The target is Protein yippee-like, from Pentapetalae.

Target sequence: MEAQAPAVGPWLYRCFTCRNNVALHDDVISTDFRGYHGRAYLFYRAMNITTGPNEDKQFVTGQYTVADVFCNECKETLGWKYVHASEEEQKYKEGKIILEKAKIVKETW

Starting binder sequence: SLKDVIKELLNDKKFQKIIKGLEEGEVDASADSIAGFIKVFFKRKGIDSKALIKKINDKVINQDSQEKKAKLILEVLREEIK

Predicted structure:
Amino acid sequence: MEAQAPAVGPWLYRCFTCRNNVALHDDVISTDFRGYHGRAYLFYRAMNITTGPNEDKQFVTGQYTVADVFCNECKETLGWKYVHASEEEQKYKEGKIILEKAKIVKETW
Amino acid sequence: SLKDVIKELLNDKKFQKIIKGLEEGEVDASADSIAGFIKVFFKRKGIDSKALIKKINDKVINQDSQEKKAKLILEVLREEIK
């Protein structure tokens, strides 16, 4: 039977702990970031998350203000949001969200 | 000239720090951050970087290792100044 007929909806990412929907694959900017737990993905936006307080961070690429990102269901830490980037060359990250690969699972609808 | 700006880039201490961070897999490091740096660096010099960035992206797109991505980026840059 050749008919691979599942409706191909968008791929999405879910919290690895509770499977809450947290991002769409179409919102991926890059899969080439590094987080605290290995590979991380940069997204235009996420869903069903909350943010923690703003904190100043010094990364290798410059000074930032970030906020931790949590799953709004199970409260698992998933990554961080870039709130402000001091360096002009890094401002494309502002408003964008890192989700750590170890904290998410890619699935079809 | 393109070659002169690339030579300046390779000697730039900020670039050297960022490329080393990519090689070592530091938090926040990415090839995208390097491309962003190159784009702004070249823009400030009035030199178009689109072809160079495409060449870099083509070189690293299928590479999983950040260490190897960093080495490939440097290889591309060094070839351009030969």
């Amino acid at each position: 039977m050749e008919a691979q007929a599942p409706a191909v909806g968008p791929w999405l990412y879910r919290c690895f702990t509770c499977r809450n929907n947290v991002a769409l694959h179409d919102d991926v900017i890059s899969t080439d970031f590094r987080g605290y737990h290995g590979r991380a993905y940069l997204f235009y936006r996420a869903m069903n998350i909350t943010t923690g307080p703003n904190e100043d961070k010094q990364f290798v690429t410059g000074q930032y203000t970030v906020a931790d990102v949590f799953c709004n269901e199970c409260k698992e830490t998933l990554g961080w949001k870039y709130v402000h980037a001091s360096e002009e060359e890094q401002k494309y990250k502002e408003g964008k969200i890192i989700l750590e690969k170890a904290k998410i699972v890619k699935e079809t609808w | 000239s393109l070659k002169d700006v690339i030579k300046e880039l390779l000697n730039d201490k900020k670039f050297q720090k960022i490329i080393k961070g990519l090689e070592e897999g530091e938090v926040d490091a990415s090839a995208d951050s390097i491309a962003g740096f190159i784009k702004v660096f070249f823009k400030r010099k009035g030199i178009d970087s689109k072809a160079l960035i495409k060449k870099i992206n083509d070189k690293v797109i299928n590479q999983d290792s950040q260490e190897k991505k960093a080495k490939l980026i440097l290889e591309v840059l060094r070839e351009e100044i030969k």

All structures and binding effects here are computational predictions, not experimental measurements.

## Candidate 1

What happens when valine 27, in a binder loop, changes to proline?

Prediction: Predicted affinity decreases, so the starting design remains the incumbent. Val27 rests against target Gly35, Tyr36, Phe59 and Trp80. Proline no longer reaches Trp80, and binder Lys17 loses touch with target Val60. In this design, the branched valine seems to suit the aromatic patch better than a rigid ring does.

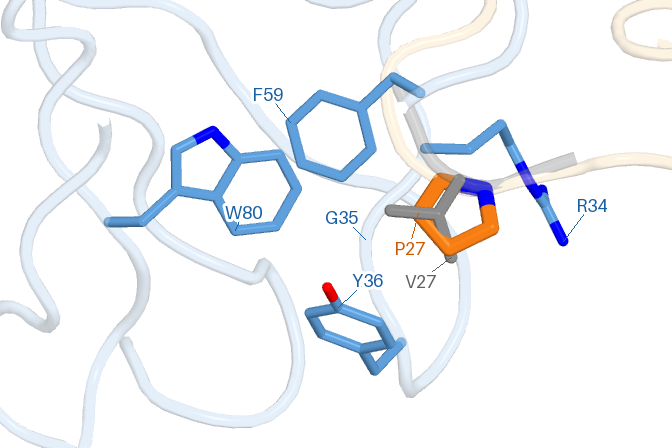
Valine 27 to proline, with the old side chain gray, the new one orange, and target residues including Tyr36, Phe59 and Trp80 blue. These views use one predicted model apiece and draw its polar contacts as dashes; the discussion ignores those that don't recur across predictions.

## Candidate 2

What if valine 27 to proline comes with valine 40 to leucine, in the binder's helix 3?

Prediction: The pair is predicted to impair binding and is dropped. Leu40 meets target Glu88 and Glu89, as valine did, while Pro27 gives up both Phe59 and Trp80. Binder Asp28 and Ser33 gain contacts with target Tyr82 and Tyr92, respectively, but these apparently cannot offset the lost aromatic packing.

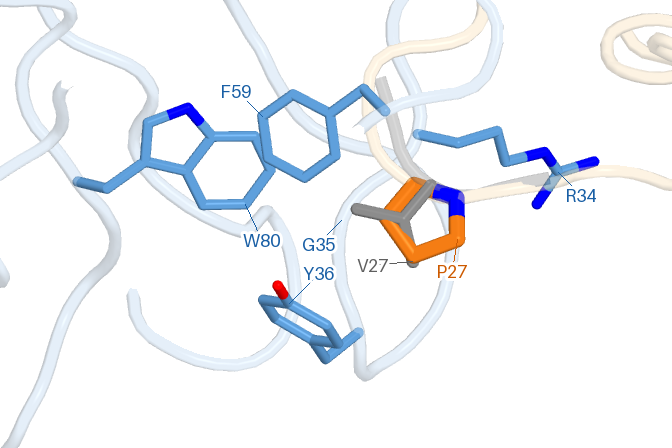
Valine 27 to proline, beside target Gly35, Tyr36, Phe59 and Trp80.

## Candidate 3

How does the binder respond to glutamine 66 to leucine, in helix 5?

Prediction: Predicted affinity is about the same, and the incumbent stays. Leucine keeps glutamine's contact with target Arg34 and also touches target Asp32. That aspartate, however, loses its hydrogen bond to the backbone of binder Ala31 and lies near the binder's own negatively charged Asp32. These effects may cancel.

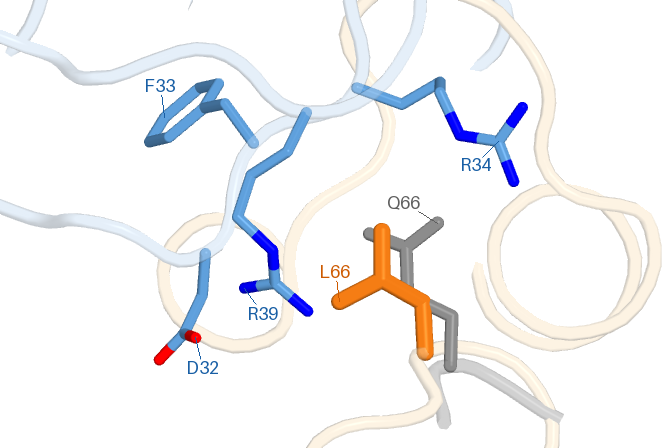
Glutamine 66 to leucine, near target Asp32 and Arg34.

## Candidate 4

What follows from lysine 14 to asparagine in the binder's helix 2, together with aspartate 28 to leucine in the following loop?

Prediction: A large predicted loss rules the pair out. In the incumbent, Lys14 forms salt bridges with target Glu87 and Glu89, while Asp28 hydrogen-bonds to target Thr61 and Tyr82 and pairs with Lys93. The candidate cannot be placed reliably, so its contacts are unknown. Removing both charges plausibly dismantles these networks, though neither change can be blamed alone.

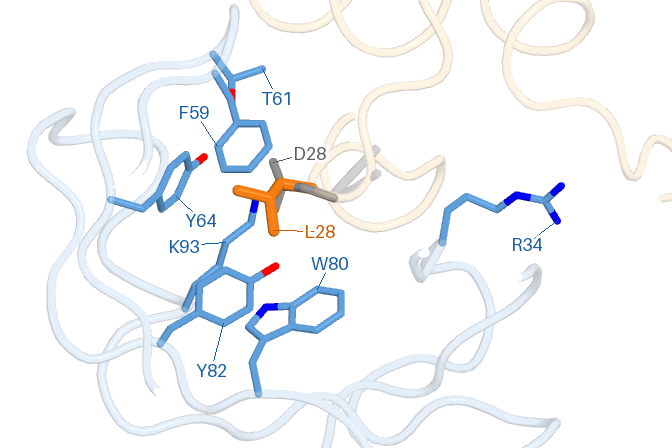
Aspartate 28 to leucine, with target Thr61, Tyr82 and Lys93.

## Candidate 5

How do glutamate 26 to lysine and valine 27 to threonine, neighbours in the binder loop, fare together?

Prediction: They are computed to be strongly unfavorable and are discarded. Glu26 only grazes target Arg34 and Val60, whereas Val27 sits on the aromatic patch. No dependable binding arrangement emerges after the changes. Lysine might repel Arg34, and threonine's hydroxyl might be costly to bury among aromatic rings.

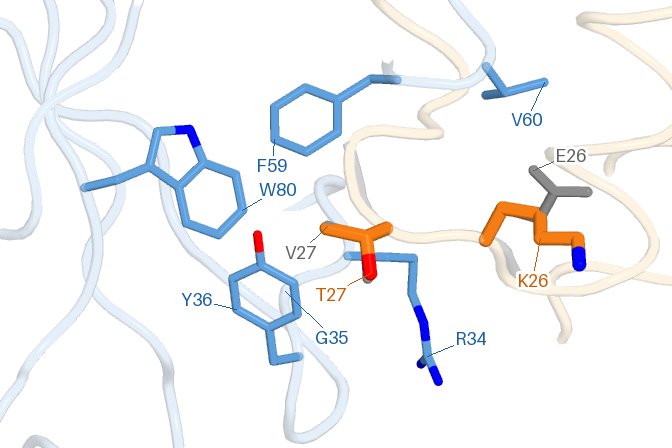
Glutamate 26 to lysine and valine 27 to threonine, with target Arg34, Phe59, Val60 and Trp80.

## Candidate 6

What does glycine 36 to alanine do in the binder's helix 3?

Prediction: Predicted affinity increases, making this the incumbent. Glycine scarcely reaches target Glu89, while alanine's methyl group lies against target Tyr92. The added nonpolar contact and alanine's greater preference for helices probably both help, even though binder Asp32 now sits near the like charge of target Asp32.

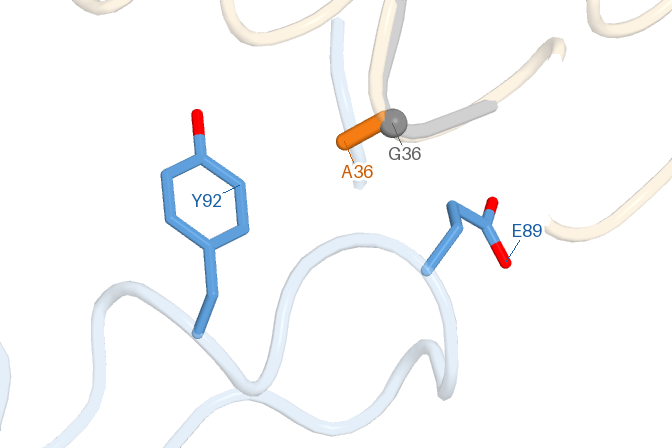
Glycine 36 to alanine, beside target Glu89 and Tyr92.

## Candidate 7

What if the binder takes isoleucine 18 to glutamate in helix 2 and serine 33 to tryptophan in helix 3?

Prediction: Predicted affinity decreases sharply, and neither change is kept. Ile18 leans on target Thr61, and Ser33 hydrogen-bonds to target Lys93 and, through its backbone, Gln90. The new complex is too uncertain to assign contacts. Tryptophan may crowd a small polar site, and glutamate puts a charge in place of nonpolar packing.

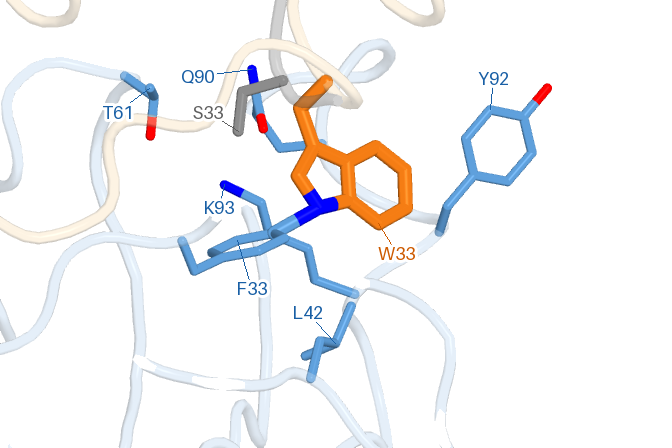
Serine 33 to tryptophan, with target Gln90, Tyr92 and Lys93.

## Candidate 8

What comes of isoleucine 18 to tyrosine in the binder's helix 2, plus alanine 31 to proline at the start of helix 3?

Prediction: The pair is predicted to improve binding, and both changes enter the incumbent. Tyr18 retains the packing against target Thr61, extends to Val60, and hydrogen-bonds to Glu89 and the Thr61 backbone. Proline, lacking an amide hydrogen, trades alanine's backbone hydrogen bond to target Asp32 for packing there. Binder Ser30 gains a hydrogen bond to that aspartate's backbone, as does binder Gln66 to target Arg34. Tyrosine's ring and hydroxyl appear well suited here, and proline may steady the helix start, but their contributions are not separated.

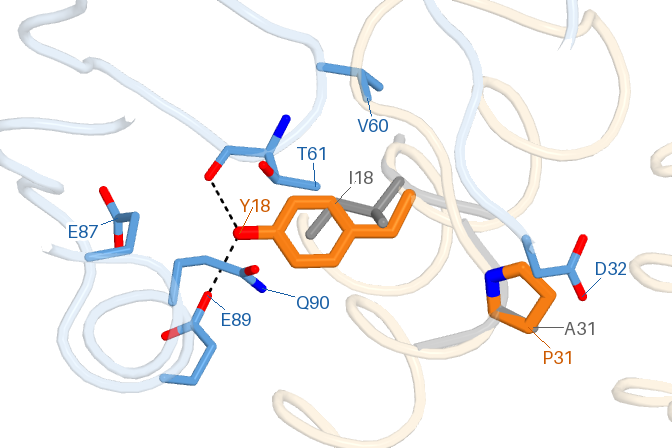
Isoleucine 18 to tyrosine and alanine 31 to proline, with target Asp32, Val60, Thr61 and Glu89.

## Candidate 9

With Tyr18, Pro31 and Ala36 in the binder, what does the loop change valine 27 to proline do?

Prediction: There is no clear predicted gain or loss, so valine stays. Proline holds target Gly35 and Tyr36 but releases Phe59 and Trp80. Binder Asp64 gains a salt bridge with target Arg39, while binder Gln66 loses its hydrogen bond. The revised interface may depend less on valine's packing than the starting one does.

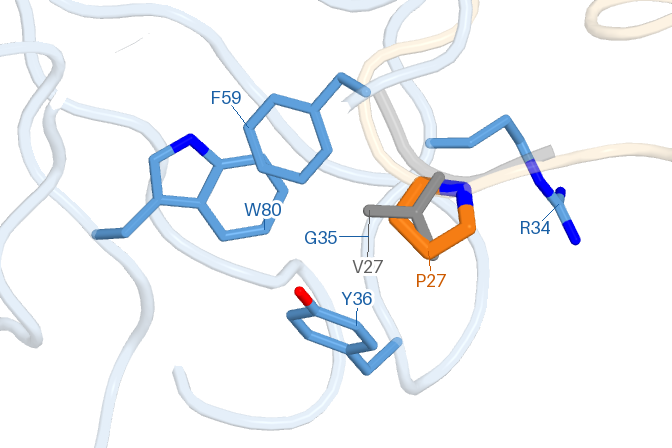
Valine 27 to proline, near target Tyr36, Phe59 and Trp80.

## Candidate 10

How does the binder fare with alanine 29 to leucine in the loop and alanine 36 to phenylalanine in helix 3?

Prediction: The result is a large predicted loss, and both alanines stay. Leu29 preserves the backbone hydrogen bond with target Arg34 and adds packing against Val60 and Thr61. Phe36 touches target Tyr92, as alanine did. Meanwhile, binder Tyr18, Ser30 and Asp32 lose contacts with target Val60, Asp32 and Phe33, respectively. Extra bulk at either site may displace its neighbours, although the mix of gained and lost contacts does not explain so large an effect.

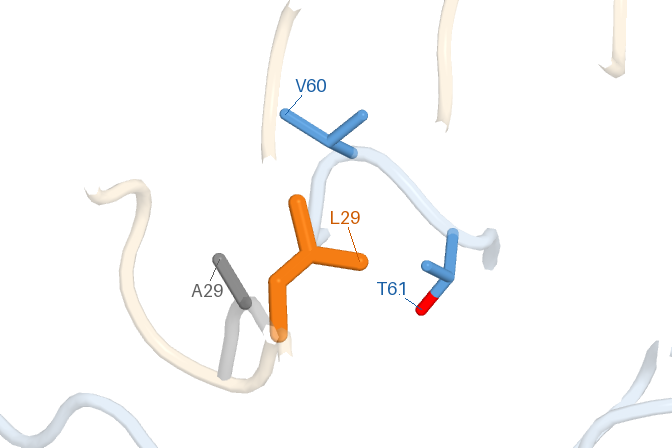
Alanine 29 to leucine, beside target Val60 and Thr61.

## Candidate 11

What if valine 27 to proline in the binder loop accompanies glutamine 66 to serine in helix 5?

Prediction: The combination is computed to be roughly neutral and is not adopted. Proline again leaves target Phe59 and Trp80. The shorter Ser66 touches target Arg34 without glutamine's hydrogen bond, suggesting that this bond is dispensable. New packing of binder Asp28 against target Tyr82 may offer some compensation.

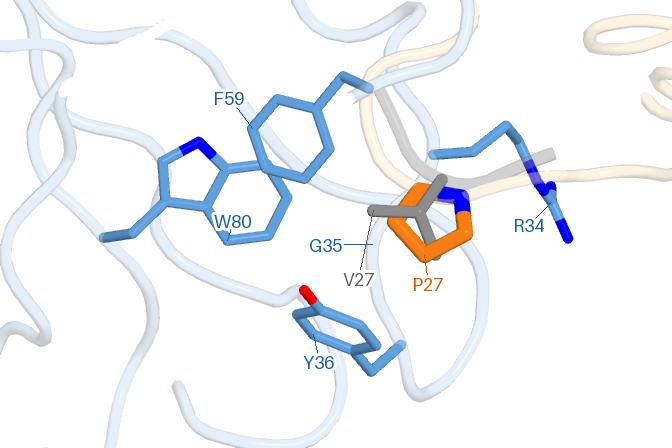
Valine 27 to proline, with target Arg34, Tyr36, Phe59 and Trp80.

## Candidate 12

What is the effect of lysine 69 to arginine, in the binder's helix 5?

Prediction: It is predicted to impair binding, so lysine remains. Both residues form a salt bridge with target Asp32, but arginine also brings its charge close to the positive target Arg39. Binder Ser30 and Gln66 lose their hydrogen bonds. The larger charged group probably fits less comfortably, despite a new salt bridge from binder Asp64 to Arg39.

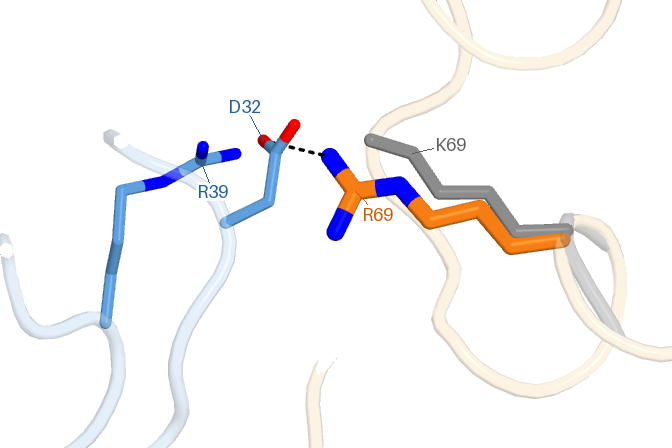
Lysine 69 to arginine, near target Asp32 and Arg39.

## Candidate 13

How does tyrosine 18 to leucine in the binder's helix 2 combine with valine 27 to proline in the loop?

Prediction: Predicted affinity decreases, and the incumbent stands. Leucine touches target Thr61 but forfeits tyrosine's hydrogen bonds and its reach to Val60. Proline loses target Trp80. Since proline alone is about neutral in this incumbent, the removal of Tyr18 is the likely cause.

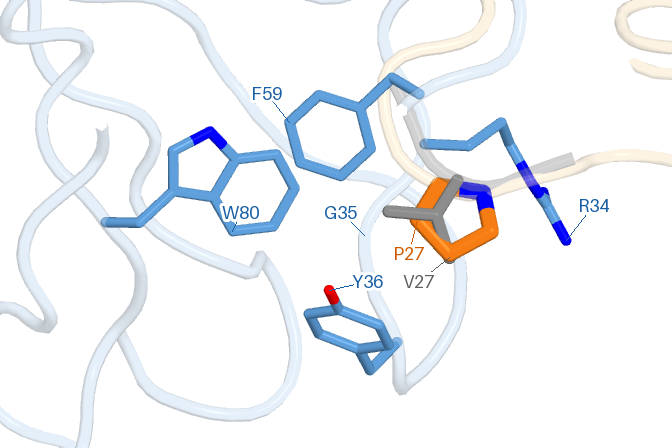
Valine 27 to proline, alongside target Tyr36, Phe59 and Trp80.

## Candidate 14

What happens with glutamate 26 to glutamine and alanine 29 to arginine, both in the binder loop?

Prediction: The pair is computed to be highly unfavorable and is set aside. In the incumbent, Glu26 lies against target Val60, and Ala29 shares a backbone hydrogen bond with target Arg34. The candidate has no trustworthy placement. A long, positive side chain near Arg34 could crowd and repel it, though the glutamine may also contribute.

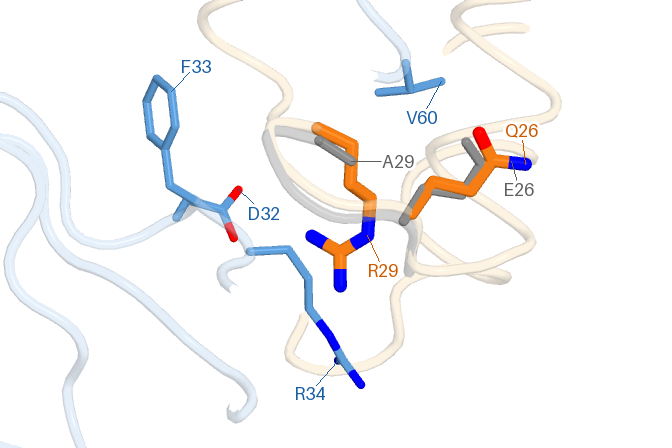
Alanine 29 to arginine and glutamate 26 to glutamine, with target Arg34 and Val60.

## Candidate 15

What results from lysine 17 to phenylalanine in the binder's helix 2 and aspartate 28 to histidine in the loop?

Prediction: Predicted affinity decreases greatly, leaving the incumbent in place. Phe17 contacts target Val60, as lysine did. His28 keeps the hydrogen bonds to target Arg34 and Tyr82 and adds aromatic packing, but loses the Thr61 hydrogen bond and Lys93 salt bridge. Binder Ala29 also loses its backbone bond to Arg34. As with candidate 4, this suggests a need for a compact negative residue at 28, although neither candidate changes it alone.

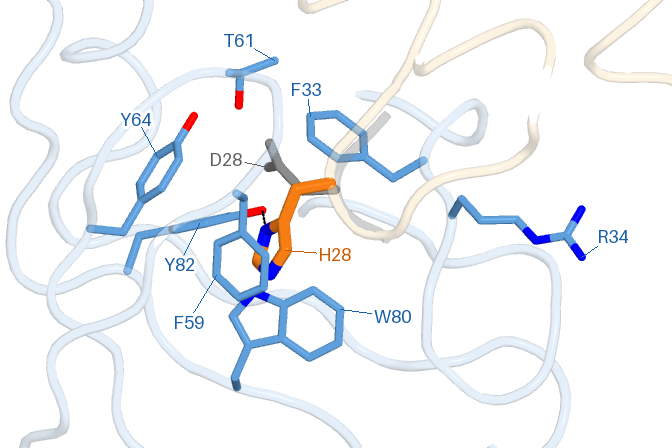
Aspartate 28 to histidine, among target Arg34, Thr61, Trp80 and Tyr82.

## Candidate 16

How does arginine 44 to methionine, in helix 3, affect the binder?

Prediction: Predicted affinity is essentially unchanged, and arginine is retained. Its salt bridge with target Glu88 disappears, and methionine finds no lasting partner. The bridge seems to contribute little, as is common for charge pairs that must compete with water.

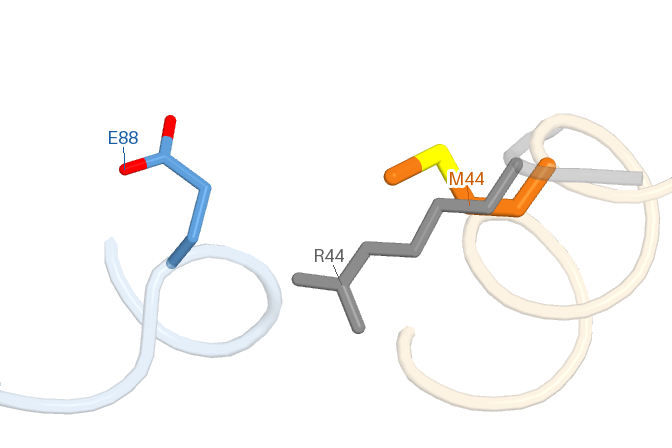
Arginine 44 to methionine, near target Glu88.

## Candidate 17

What do valine 27 to proline and glutamine 63 to glutamate, in separate binder loops, do together?

Prediction: Computed binding stays about level, so neither is carried forward. Proline loses target Trp80 but keeps Gly35, Tyr36 and Phe59, and binder Asp64 pairs with target Arg39. Position 63 has no persistent target contact before or after, which may explain why the outcome resembles proline alone in candidate 9.

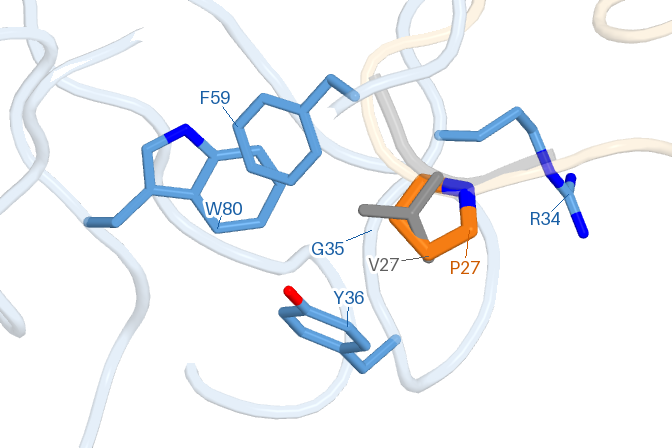
Valine 27 to proline, with target Gly35, Tyr36, Phe59 and Trp80.

## Candidate 18

What if the binder's helix 3 takes aspartate 32 to methionine and valine 40 to leucine?

Prediction: A predicted gain makes this the incumbent. Binder Asp32 hydrogen-bonds to target Ser30 and touches Phe33, whereas methionine spreads across target Ile29, Ser30, Phe33 and Tyr92. Leu40 reaches target Glu88 as well as Glu89. Binder Ser33 gains hydrogen bonds to target Tyr92, and binder Asp28 to the target Thr61 backbone. A flexible nonpolar chain at 32 plausibly suits this largely hydrophobic patch and removes a negative charge near target Asp32, but neither change is tested alone.

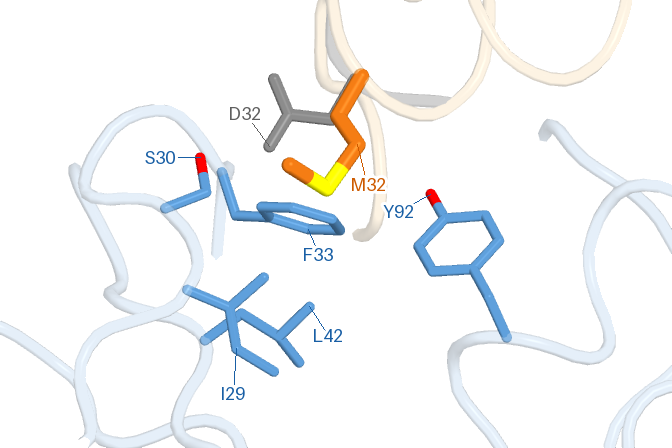
Aspartate 32 to methionine, among target Ile29, Ser30, Phe33 and Tyr92.

## What the predictions favor

Candidate 18 is the best overall, with a large predicted gain over the start and a confidently modelled interface. It carries isoleucine 18 to tyrosine, alanine 31 to proline, aspartate 32 to methionine, glycine 36 to alanine and valine 40 to leucine.

Final binder sequence: SLKDVIKELLNDKKFQKYIKGLEEGEVDASPMSIAAFIKLFFKRKGIDSKALIKKINDKVINQDSQEKKAKLILEVLREEIK

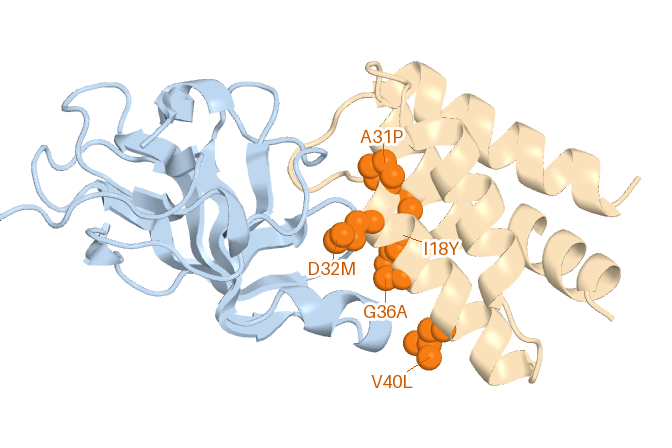
The whole final complex, with the target pale blue, the binder pale orange and side chains that differ from the start as orange spheres.

The predictions favor a binder loop whose backbone pairs with target Arg34 through Asp28 and a small Ala29, with the aspartate engaging target Thr61, Tyr82 and Lys93. Binder Val27 covers target Tyr36, Phe59 and Trp80. Proline there brings no predicted gain and is tolerated only in candidates containing Tyr18.

On the binder's helices, they favor tyrosine at 18 for combined packing and hydrogen bonding, a small polar Ser33, and alanine at 36 against target Tyr92. Pro31 and the nonpolar Met32 and Leu40 belong to favorable pairs of changes. Lysine is preferred over arginine at 69, opposite target Asp32, while binder positions 44, 63 and 66 appear tolerant of the changes tried.

The largest predicted losses all come from paired changes, so their lessons are tentative: avoid removing the charge of binder Asp28, adding bulk at 29, 33 or 36, or placing a charge at 18 or a polar group at 27.